The surface covered here belongs to a nuclear transport factor 2 family protein from Mycobacteriales. It consists mostly of helices and loops, with a mix of charged, polar and hydrophobic side chains. The binder is a 63-residue miniprotein. Every structure and outcome below is computed, and nothing is measured.

Target sequence: MTANKPADSGDARRIGLAFFAALRERRFNDAFSLLDDDGTHWGGSFPYREHPLAGFKAKLRMVEQGIHDTPMDFTVVNCIGEGDQVVLELRNEGKLVDGRPYEMVYCFILRVGDGRIISMREYADTAYSRDIRPELYSKQSPVYRGLNEQGLTASTFDDLD

Starting binder: MIETIFKLIRGMTIEEAKKLYEELKKEYPEVLLLKDKTNKGKPMVHLIAIDEEGNQLIITVYL

Computed backbone of the complex, before any changes:
């Protein structure tokens, strides 16, 4: 029997788990190093439109640090790997900056290539998200407040490293 | 429904990025500047323009 070396789902599982573990600990640079910037993200709504993972990093910081008071405390419910893909069912329990509790269940389908996430498909309760996090749809978004407190915003390009 | 549109720009100078930021500020009620780095540690910036309906245009610029 010629050894057929199937795509190693252990790699996909390890990388997927490491990504969410880093987010849980607010190690954003570590989490983001696991993303292929030219990869794609789809966030579970119509129309189907995939977006660059590089831009998704901005959206993730806006949400994670702008409106969530506590780290996103991901509990892994299921982790199912096959080939270069992993499916992660996650629970997230936390608190928003205004004290409201936040509880969400996610299903992420990740594809991994060359040690990085190259595709991320996210399923979650979009109705709940819109209801509990209206700030993402407001002209006076509190996201800026949280990002500024973390030193992640700049008022001009002169403030960039 | 609130829409988010993503664009990537490579090879832009800081002066060109500043000009784009100022142009966006003329057309959008809110434009955020977010510092970031590529997965190889090189600088990048996100220009996040939010219109009056809450729709977002996120332009990621590789510096």
């Amino acid at each position: 029997m010629t050894a057929n070396k199937p795509a190693d789902s252990g790699d996909a599982r390890r990388i997927g788990l490491a990504f969410f573990a880093a987010l849980r600990e607010r190690r954003f640079n570590d989490a983001f190093s696991l993303l292929d910037d030219d990869g794609t993200h789809w966030g579970g709504s119509f129309p189907y439109r995939e977006h660059p993972l590089a831009g998704f990093k901005a959206k993730l910081r806006m949400v994670e640090q702008g409106i969530h008071d506590t780290p996103m405390d991901f509990t892994v419910v299921n982790c199912i790997g096959e080939g270069d893909q992993v499916v992660l069912e996650l629970r997230n329990e936390g608190k928003l900056v205004d004290g409201r509790p936040y509880e969400m269940v996610y299903c992420f389908i990740l594809r991994v290539g060359d040690g990085r996430i190259i595709s991320m498909r996210e399923y979650a309760d979009t109705a709940y998200s819109r209801d509990i996090r209206p700030e993402l749809y407001s002209k006076q978004s509190p996201v800026y407040r949280g990002l500024n407190e973390q030193g992640l915003t700049a008022s001009t390009f002169d403030d960039l490293d | 429904m609130i829409e988010t549109i993503f664009k990537l720009i490579r090879g832009m100078t800081i002066e060109e990025a500043k000009k784009l930021y100022e142009e966006l500020k003329k057309e959008y009620p809110e434009v955020l500047l977010l510092k970031d780095k590529t997965n190889k540690g090189k600088p990048m910036v996100h220009l996040i323009a939010i219109d009056e309906e809450g729709n977002q245009l996120i332009i990621t610029v590789y510096l």

All substitutions are in the binder. Each trial is made from, and compared with, the best design so far, called the working design.

Q: What do p.Glu30Lys in strand 2 and p.Ala49Gly in strand 3 do to the starting binder?

A: They are predicted to strengthen binding greatly, and both enter the working design. The starting binder has no reliable placement on the target. Now Lys30 lies against the target's Tyr144 and Asn148 and hydrogen-bonds to the latter, while Gly49 makes no lasting contact. Lysine's long chain and donor tip plausibly suit this spot, but the credit cannot be divided.

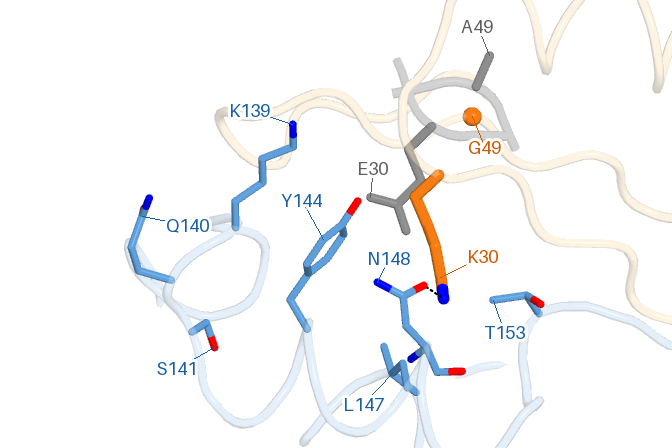
p.Glu30Lys and p.Ala49Gly near target Tyr144 and Asn148, with old side chains gray, new ones orange and target residues blue. In every panel, a dashed line is a polar contact in that particular model; some don't hold up in repeat predictions, and the text doesn't count them.

Q: How does p.Asp36Glu in strand 2 fare with p.Leu47Asn in strand 3?

A: The predicted effect is strongly negative. Asp36 forms salt bridges with the target's Lys57 and Arg61, and Leu47 grazes target Phe157; the variant cannot be placed reliably. Glutamate's extra length may misalign the charge, or polar asparagine may unsettle a hydrophobic strand position.

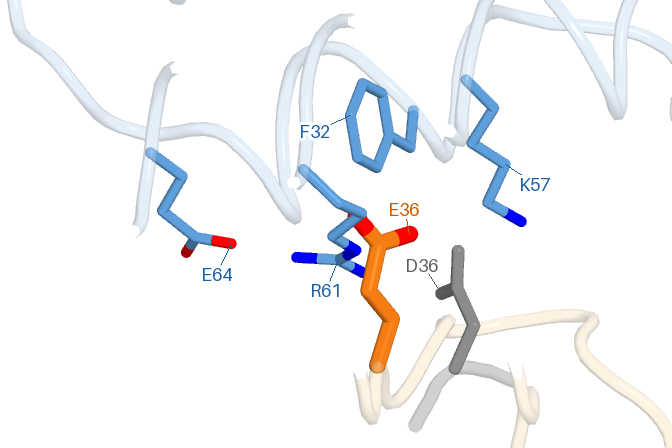
p.Asp36Glu, overlaid on the earlier pose, near target Lys57 and Arg61.

Q: What about p.Met44Lys in strand 3 with p.Leu63Phe at the C-terminus?

A: This pair underperforms in silico. Met44 brushes the target's Ala54 and Lys57, and Leu63 brushes its Leu160. The variant has no dependable binding position, so its contacts are unknown, though a new lysine beside target Lys57 could be repelled.

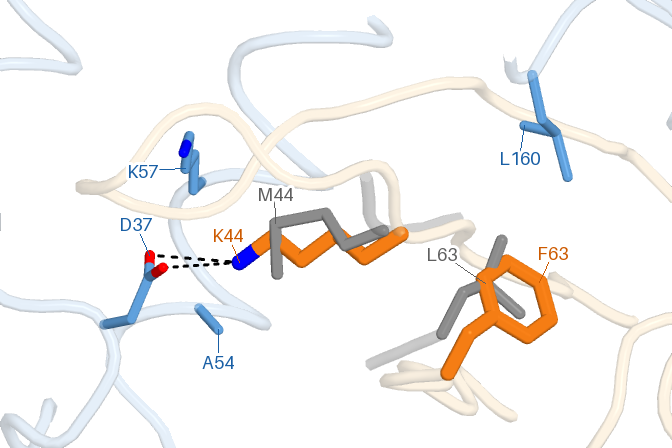
p.Met44Lys and p.Leu63Phe with target Ala54, Lys57 and Leu160.

Q: What follows from p.Arg10Asn in strand 1 and p.Lys18Leu in the helix?

A: They are predicted to weaken binding. Arg10's salt bridge to target Asp38 and Lys18's packing against target Phe157 both vanish, and neither replacement keeps a steady contact. The binder shifts, also losing its Tyr21 contact with target Phe157, its Leu33 contact with target Ser155 and its Lys30 hydrogen bond. The shorter side chains may simply lack the reach.

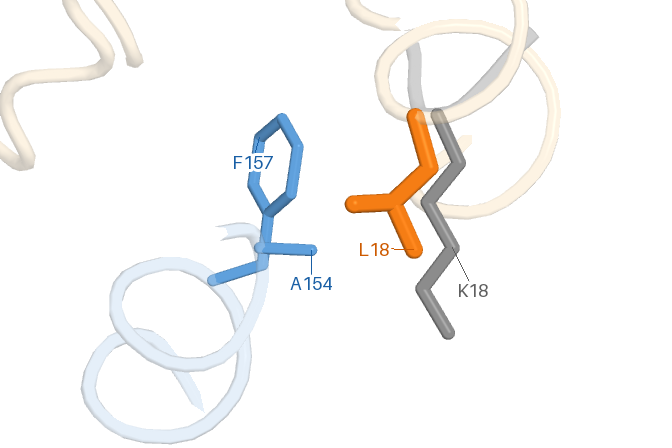
p.Lys18Leu near target Ala154 and Phe157.

Q: What does p.Thr38Asn in strand 2 do alone?

A: It is predicted to be deleterious. Both residues only skim the target's Asp37 and Lys57, so the contacts do not explain the result. Threonine's greater preference for strands may matter.

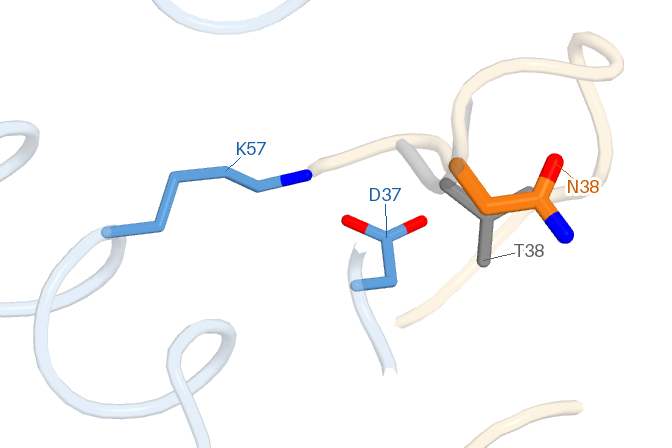
p.Thr38Asn beside target Asp37 and Lys57.

Q: How do p.Arg10Lys in strand 1 and p.Gly54Arg in strand 4 perform?

A: They are predicted to destabilize the complex severely, and no convincing arrangement emerges. Lysine keeps the charge that Arg10 offers target Asp38 but lacks arginine's forked hydrogen-bonding tip. Gly54 just touches target Tyr137, where a bulky arginine could crowd the interface or strain the binder's backbone. Either could be responsible.

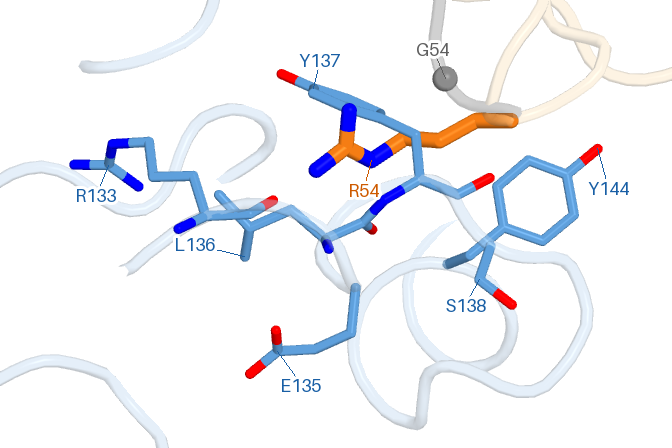
p.Gly54Arg, overlaid on the earlier pose, near target Leu136 and Tyr137.

Q: What comes of p.Leu33Phe in strand 2 with p.Pro43Lys in strand 3?

A: The predicted effect is negative. Leu33 rests on the target's Ser155, Thr156 and Phe157; Phe33 rests on Phe157 and Leu160 and has a backbone hydrogen bond with Thr156. Lys43 makes a salt bridge to target Asp161, where proline had no steady partner.

Elsewhere, binder Thr4 replaces Phe6 against target Lys59, and binder Ile14 reaches target Leu160. Binder Ala17 loses target Phe157, and the Lys30 hydrogen bond goes. New contacts can evidently accompany a poorer overall fit.

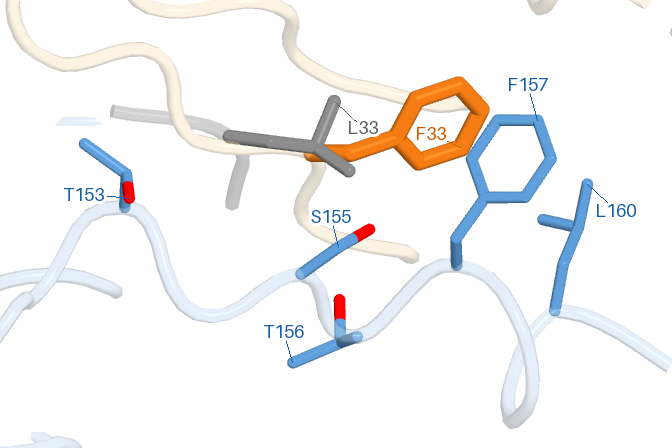
p.Leu33Phe among target Ser155, Thr156, Phe157 and Leu160.

Q: What is the effect of p.Gln56Arg in strand 4?

A: It is predicted to be neutral, and Gln56 stays. Glutamine lightly touches the target's Lys59, Met62 and Tyr137, whereas arginine hydrogen-bonds to its His68. Meanwhile binder Lys30 loses its hydrogen bond to target Asn148, so gain and loss may cancel.

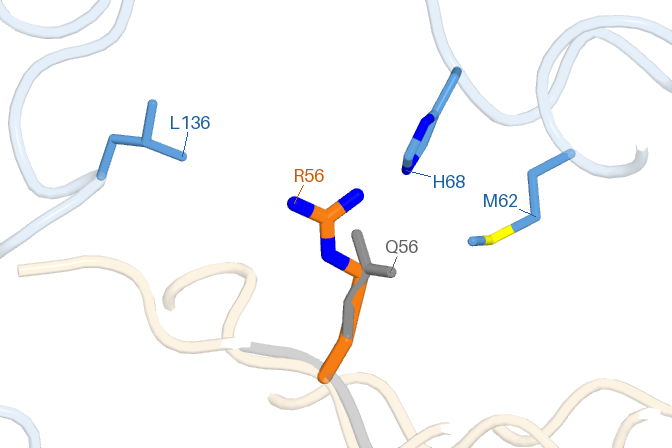
p.Gln56Arg, with the old binder overlaid on the new pose, near target Met62, His68 and Leu136.

Q: How does the binder respond to p.Leu8Tyr in strand 1 and p.His46Met in strand 3?

A: It underperforms badly in silico and no longer docks reliably. Leu8 sits against target Pro52, and His46 against target Ala58. These small partners allow a close approach, which a larger tyrosine or a differently shaped methionine might spoil.

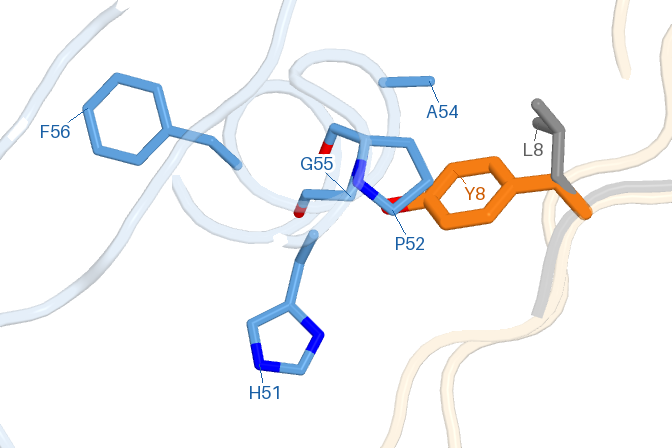
p.Leu8Tyr, overlaid on the earlier pose, near target His51, Pro52 and Gly55.

Q: What happens with p.Met44Pro and p.Ile50Val, both in strand 3?

A: Binding is predicted to weaken sharply, and the binder's position becomes uncertain. Met44 only grazes the target, but proline removes a backbone hydrogen-bond donor and could disrupt the sheet. Valine trims a carbon from Ile50, which packs against target Tyr137. Damage to either the fold or the packing would fit.

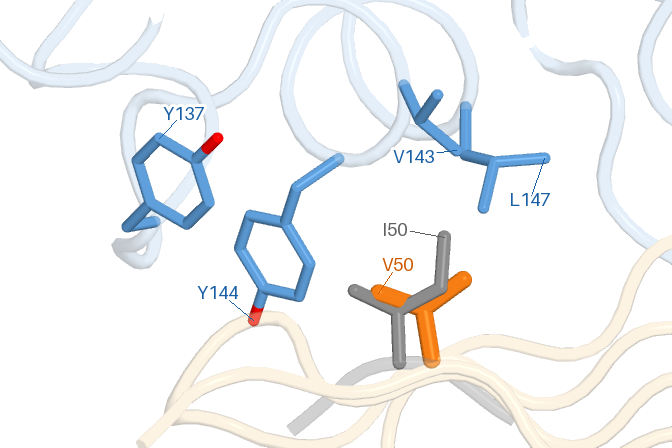
p.Ile50Val near target Tyr137 and Tyr144.

Q: What do p.Lys35Arg in strand 2 and p.Glu52Asp in a loop change?

A: The pair performs about as well as the working design in silico and is not kept. Arg35, like lysine, lies against the target's Ser155, Asp159 and Leu160, though without lysine's hydrogen bond to the Asp159 backbone. Asp52 preserves the salt bridge to target Lys139. Keeping each charge appears sufficient here.

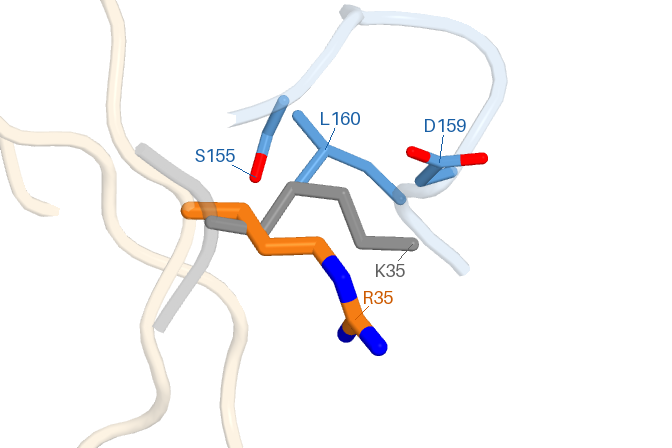
p.Lys35Arg beside target Ser155, Asp159 and Leu160.

Q: And p.Leu34Lys with p.Lys35Gln, neighbors in strand 2?

A: These are predicted to be highly deleterious, leaving no trustworthy placement. Leu34 packs against the target's Arg61 and Met62, so lysine would bring a positive charge to a hydrophobic contact beside an arginine. Glutamine removes the positive charge next to target Asp159. Both could contribute.

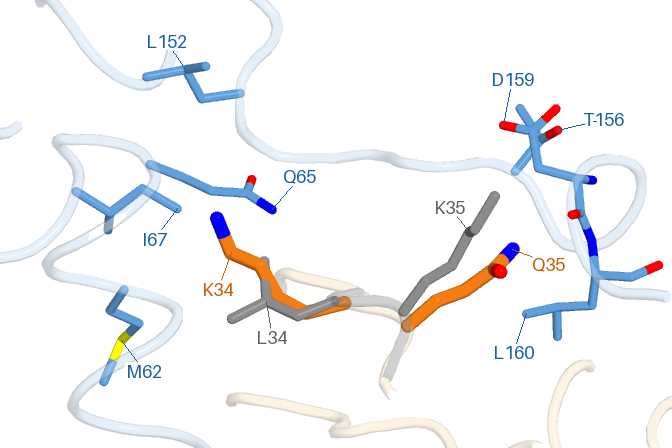
p.Leu34Lys and p.Lys35Gln, overlaid on the earlier pose, near target Met62, Asp159 and Leu160.

Q: What does p.Tyr62Phe in strand 4 do?

A: It outperforms the working design in silico and is carried forward. Tyrosine hydrogen-bonds to the backbone of target Asp37, while phenylalanine packs against that residue. Binder Phe6 gains contact with target Pro52, and Gln56 a hydrogen bond to target Lys59. Binder Leu32 loses target Ile67, and Asp36 its salt bridge to target Lys57. Since only a hydroxyl is removed, its absence probably lets the binder settle more favorably.

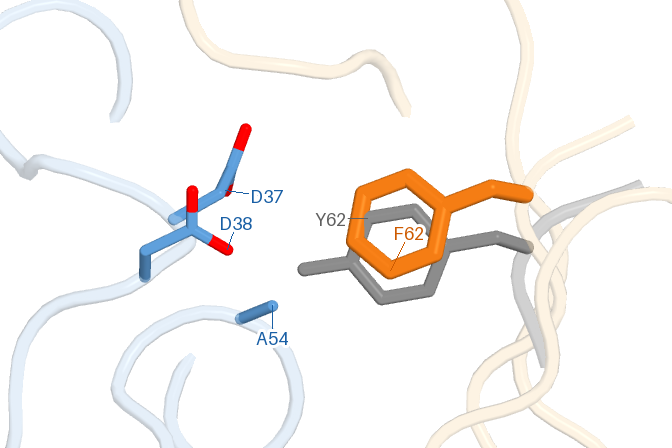
p.Tyr62Phe beside target Asp37, Asp38 and Ala54.

Q: How do p.Lys37Leu in strand 2 and p.Asn39Ser in the following loop fare?

A: They are predicted to stabilize the complex, and both join the working design. Leu37 retains the backbone hydrogen bond with target Lys57. Ser39 retains the one with target Asp37 and still touches target Arg116, but lacks asparagine's packing against Asp37. Binder Asp36 gains packing against target Arg61. Less positive charge near target Lys57 may help, as may a smaller loop residue; neither is tested alone.

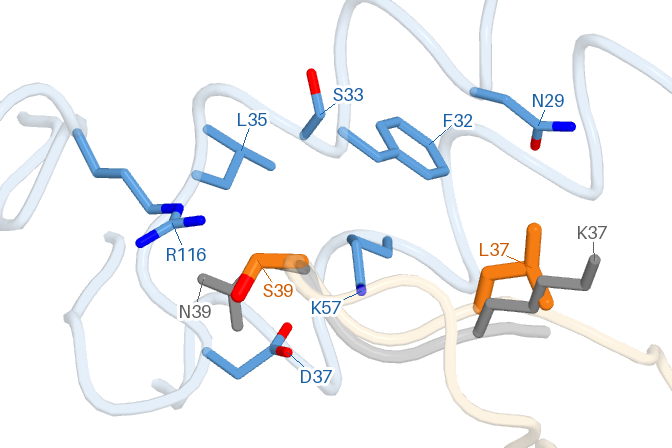
p.Lys37Leu and p.Asn39Ser near target Asp37, Lys57 and Arg116.

Q: What results from p.Met1Tyr at the N-terminus and p.Ser39Phe in the loop after strand 2?

A: The predicted effect is large and negative, with no reliable docking. Met1 has no steady target contact, whereas Ser39 nestles by the target's Asp37 and Arg116. A bulky ring in that polar spot is the likelier cause, though it is not isolated.

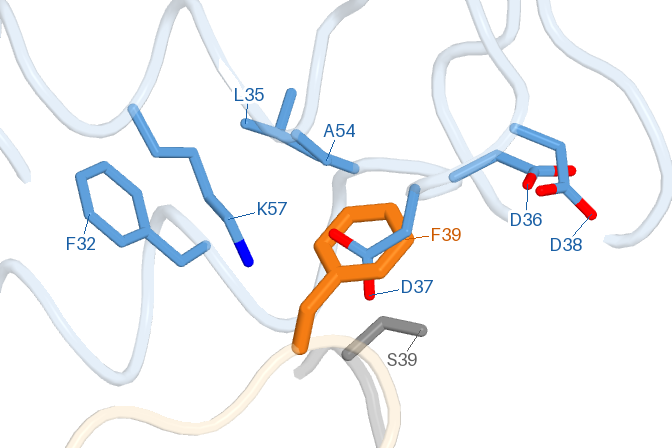
p.Ser39Phe, overlaid on the earlier pose, near target Leu35, Asp37 and Asp38.

Q: What about p.Phe6Leu in strand 1 with p.Lys35Glu in strand 2?

A: They are predicted to destabilize the complex greatly, and the binder finds no convincing position. Phe6 covers the target's His51, Pro52 and Gly55, which leucine may do less well without a flat ring. Lys35 now packs against target Leu160, and glutamate there would put a negative charge near target Asp159.

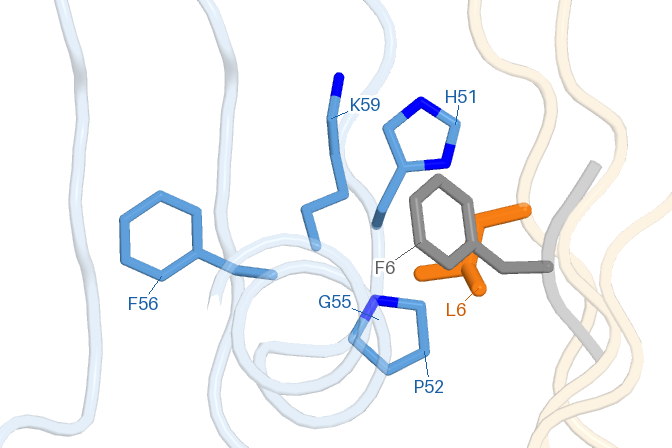
p.Phe6Leu beside target His51, Pro52 and Gly55.

Q: What do p.Phe6Tyr in strand 1 and p.Leu63Phe at the C-terminus do together?

A: They are predicted to be beneficial, and both are kept. Tyr6 covers the same three target residues as phenylalanine, while Phe63 packs against target Leu160, which leucine only brushes. Binder Lys35 gains packing against target Asp159, and binder Asp36 against target Lys57. The larger terminal side chain may help, although credit remains shared. This also suggests that p.Met44Lys was the liability in the earlier pairing with p.Leu63Phe.

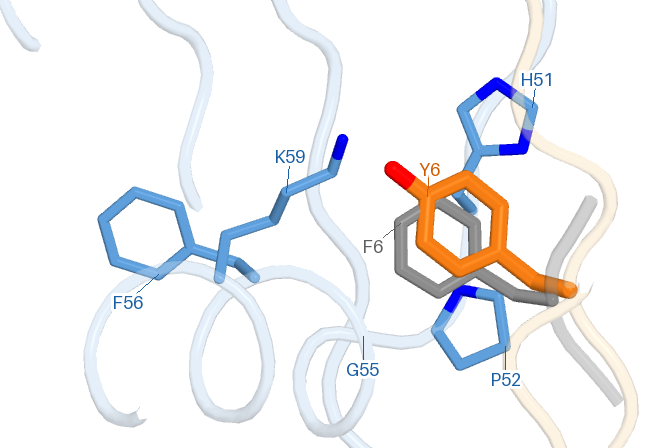
p.Phe6Tyr beside target His51, Pro52 and Gly55.

That working design is the best overall. It carries p.Phe6Tyr, p.Glu30Lys, p.Lys37Leu, p.Asn39Ser, p.Ala49Gly, p.Tyr62Phe and p.Leu63Phe, and it far outperforms the start in silico, with a confidently modelled interface.

Final binder: MIETIYKLIRGMTIEEAKKLYEELKKEYPKVLLLKDLTSKGKPMVHLIGIDEEGNQLIITVFF

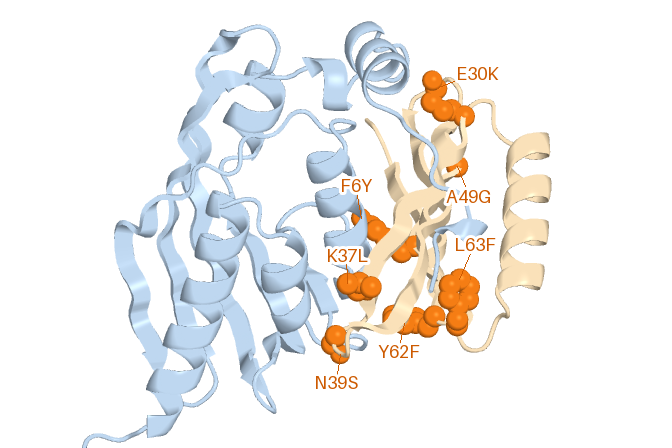
The final complex, with the target pale blue, the binder pale orange and side chains that differ from the start as orange spheres.

The predictions favor hydrophobic cover for the target's Phe157 and Leu160, supplied by the binder's helix, Leu33, Val45 and Phe63. They also favor an aromatic ring at binder position 6 and leucine at 8 around target Pro52, Leu34 against target Met62, Ile50 by target Tyr144, and phenylalanine over tyrosine at 62.

Among polar contacts, they favor matched charges: binder Arg10 with target Asp38, binder Asp36 with target Lys57 and Arg61, and a long basic residue at binder position 35 with target Asp159. The favored design also has Lys30 by target Asn148, threonine at 38, and uncharged Leu37 and small Ser39 making backbone hydrogen bonds.

The predictions argue against bulk at binder positions 39 and 54, lysine at 34 or 44, proline at 44, and loss of positive charge at 10 or 35. These warnings come from paired substitutions, so each is less certain than the single-substitution results at 38 and 62.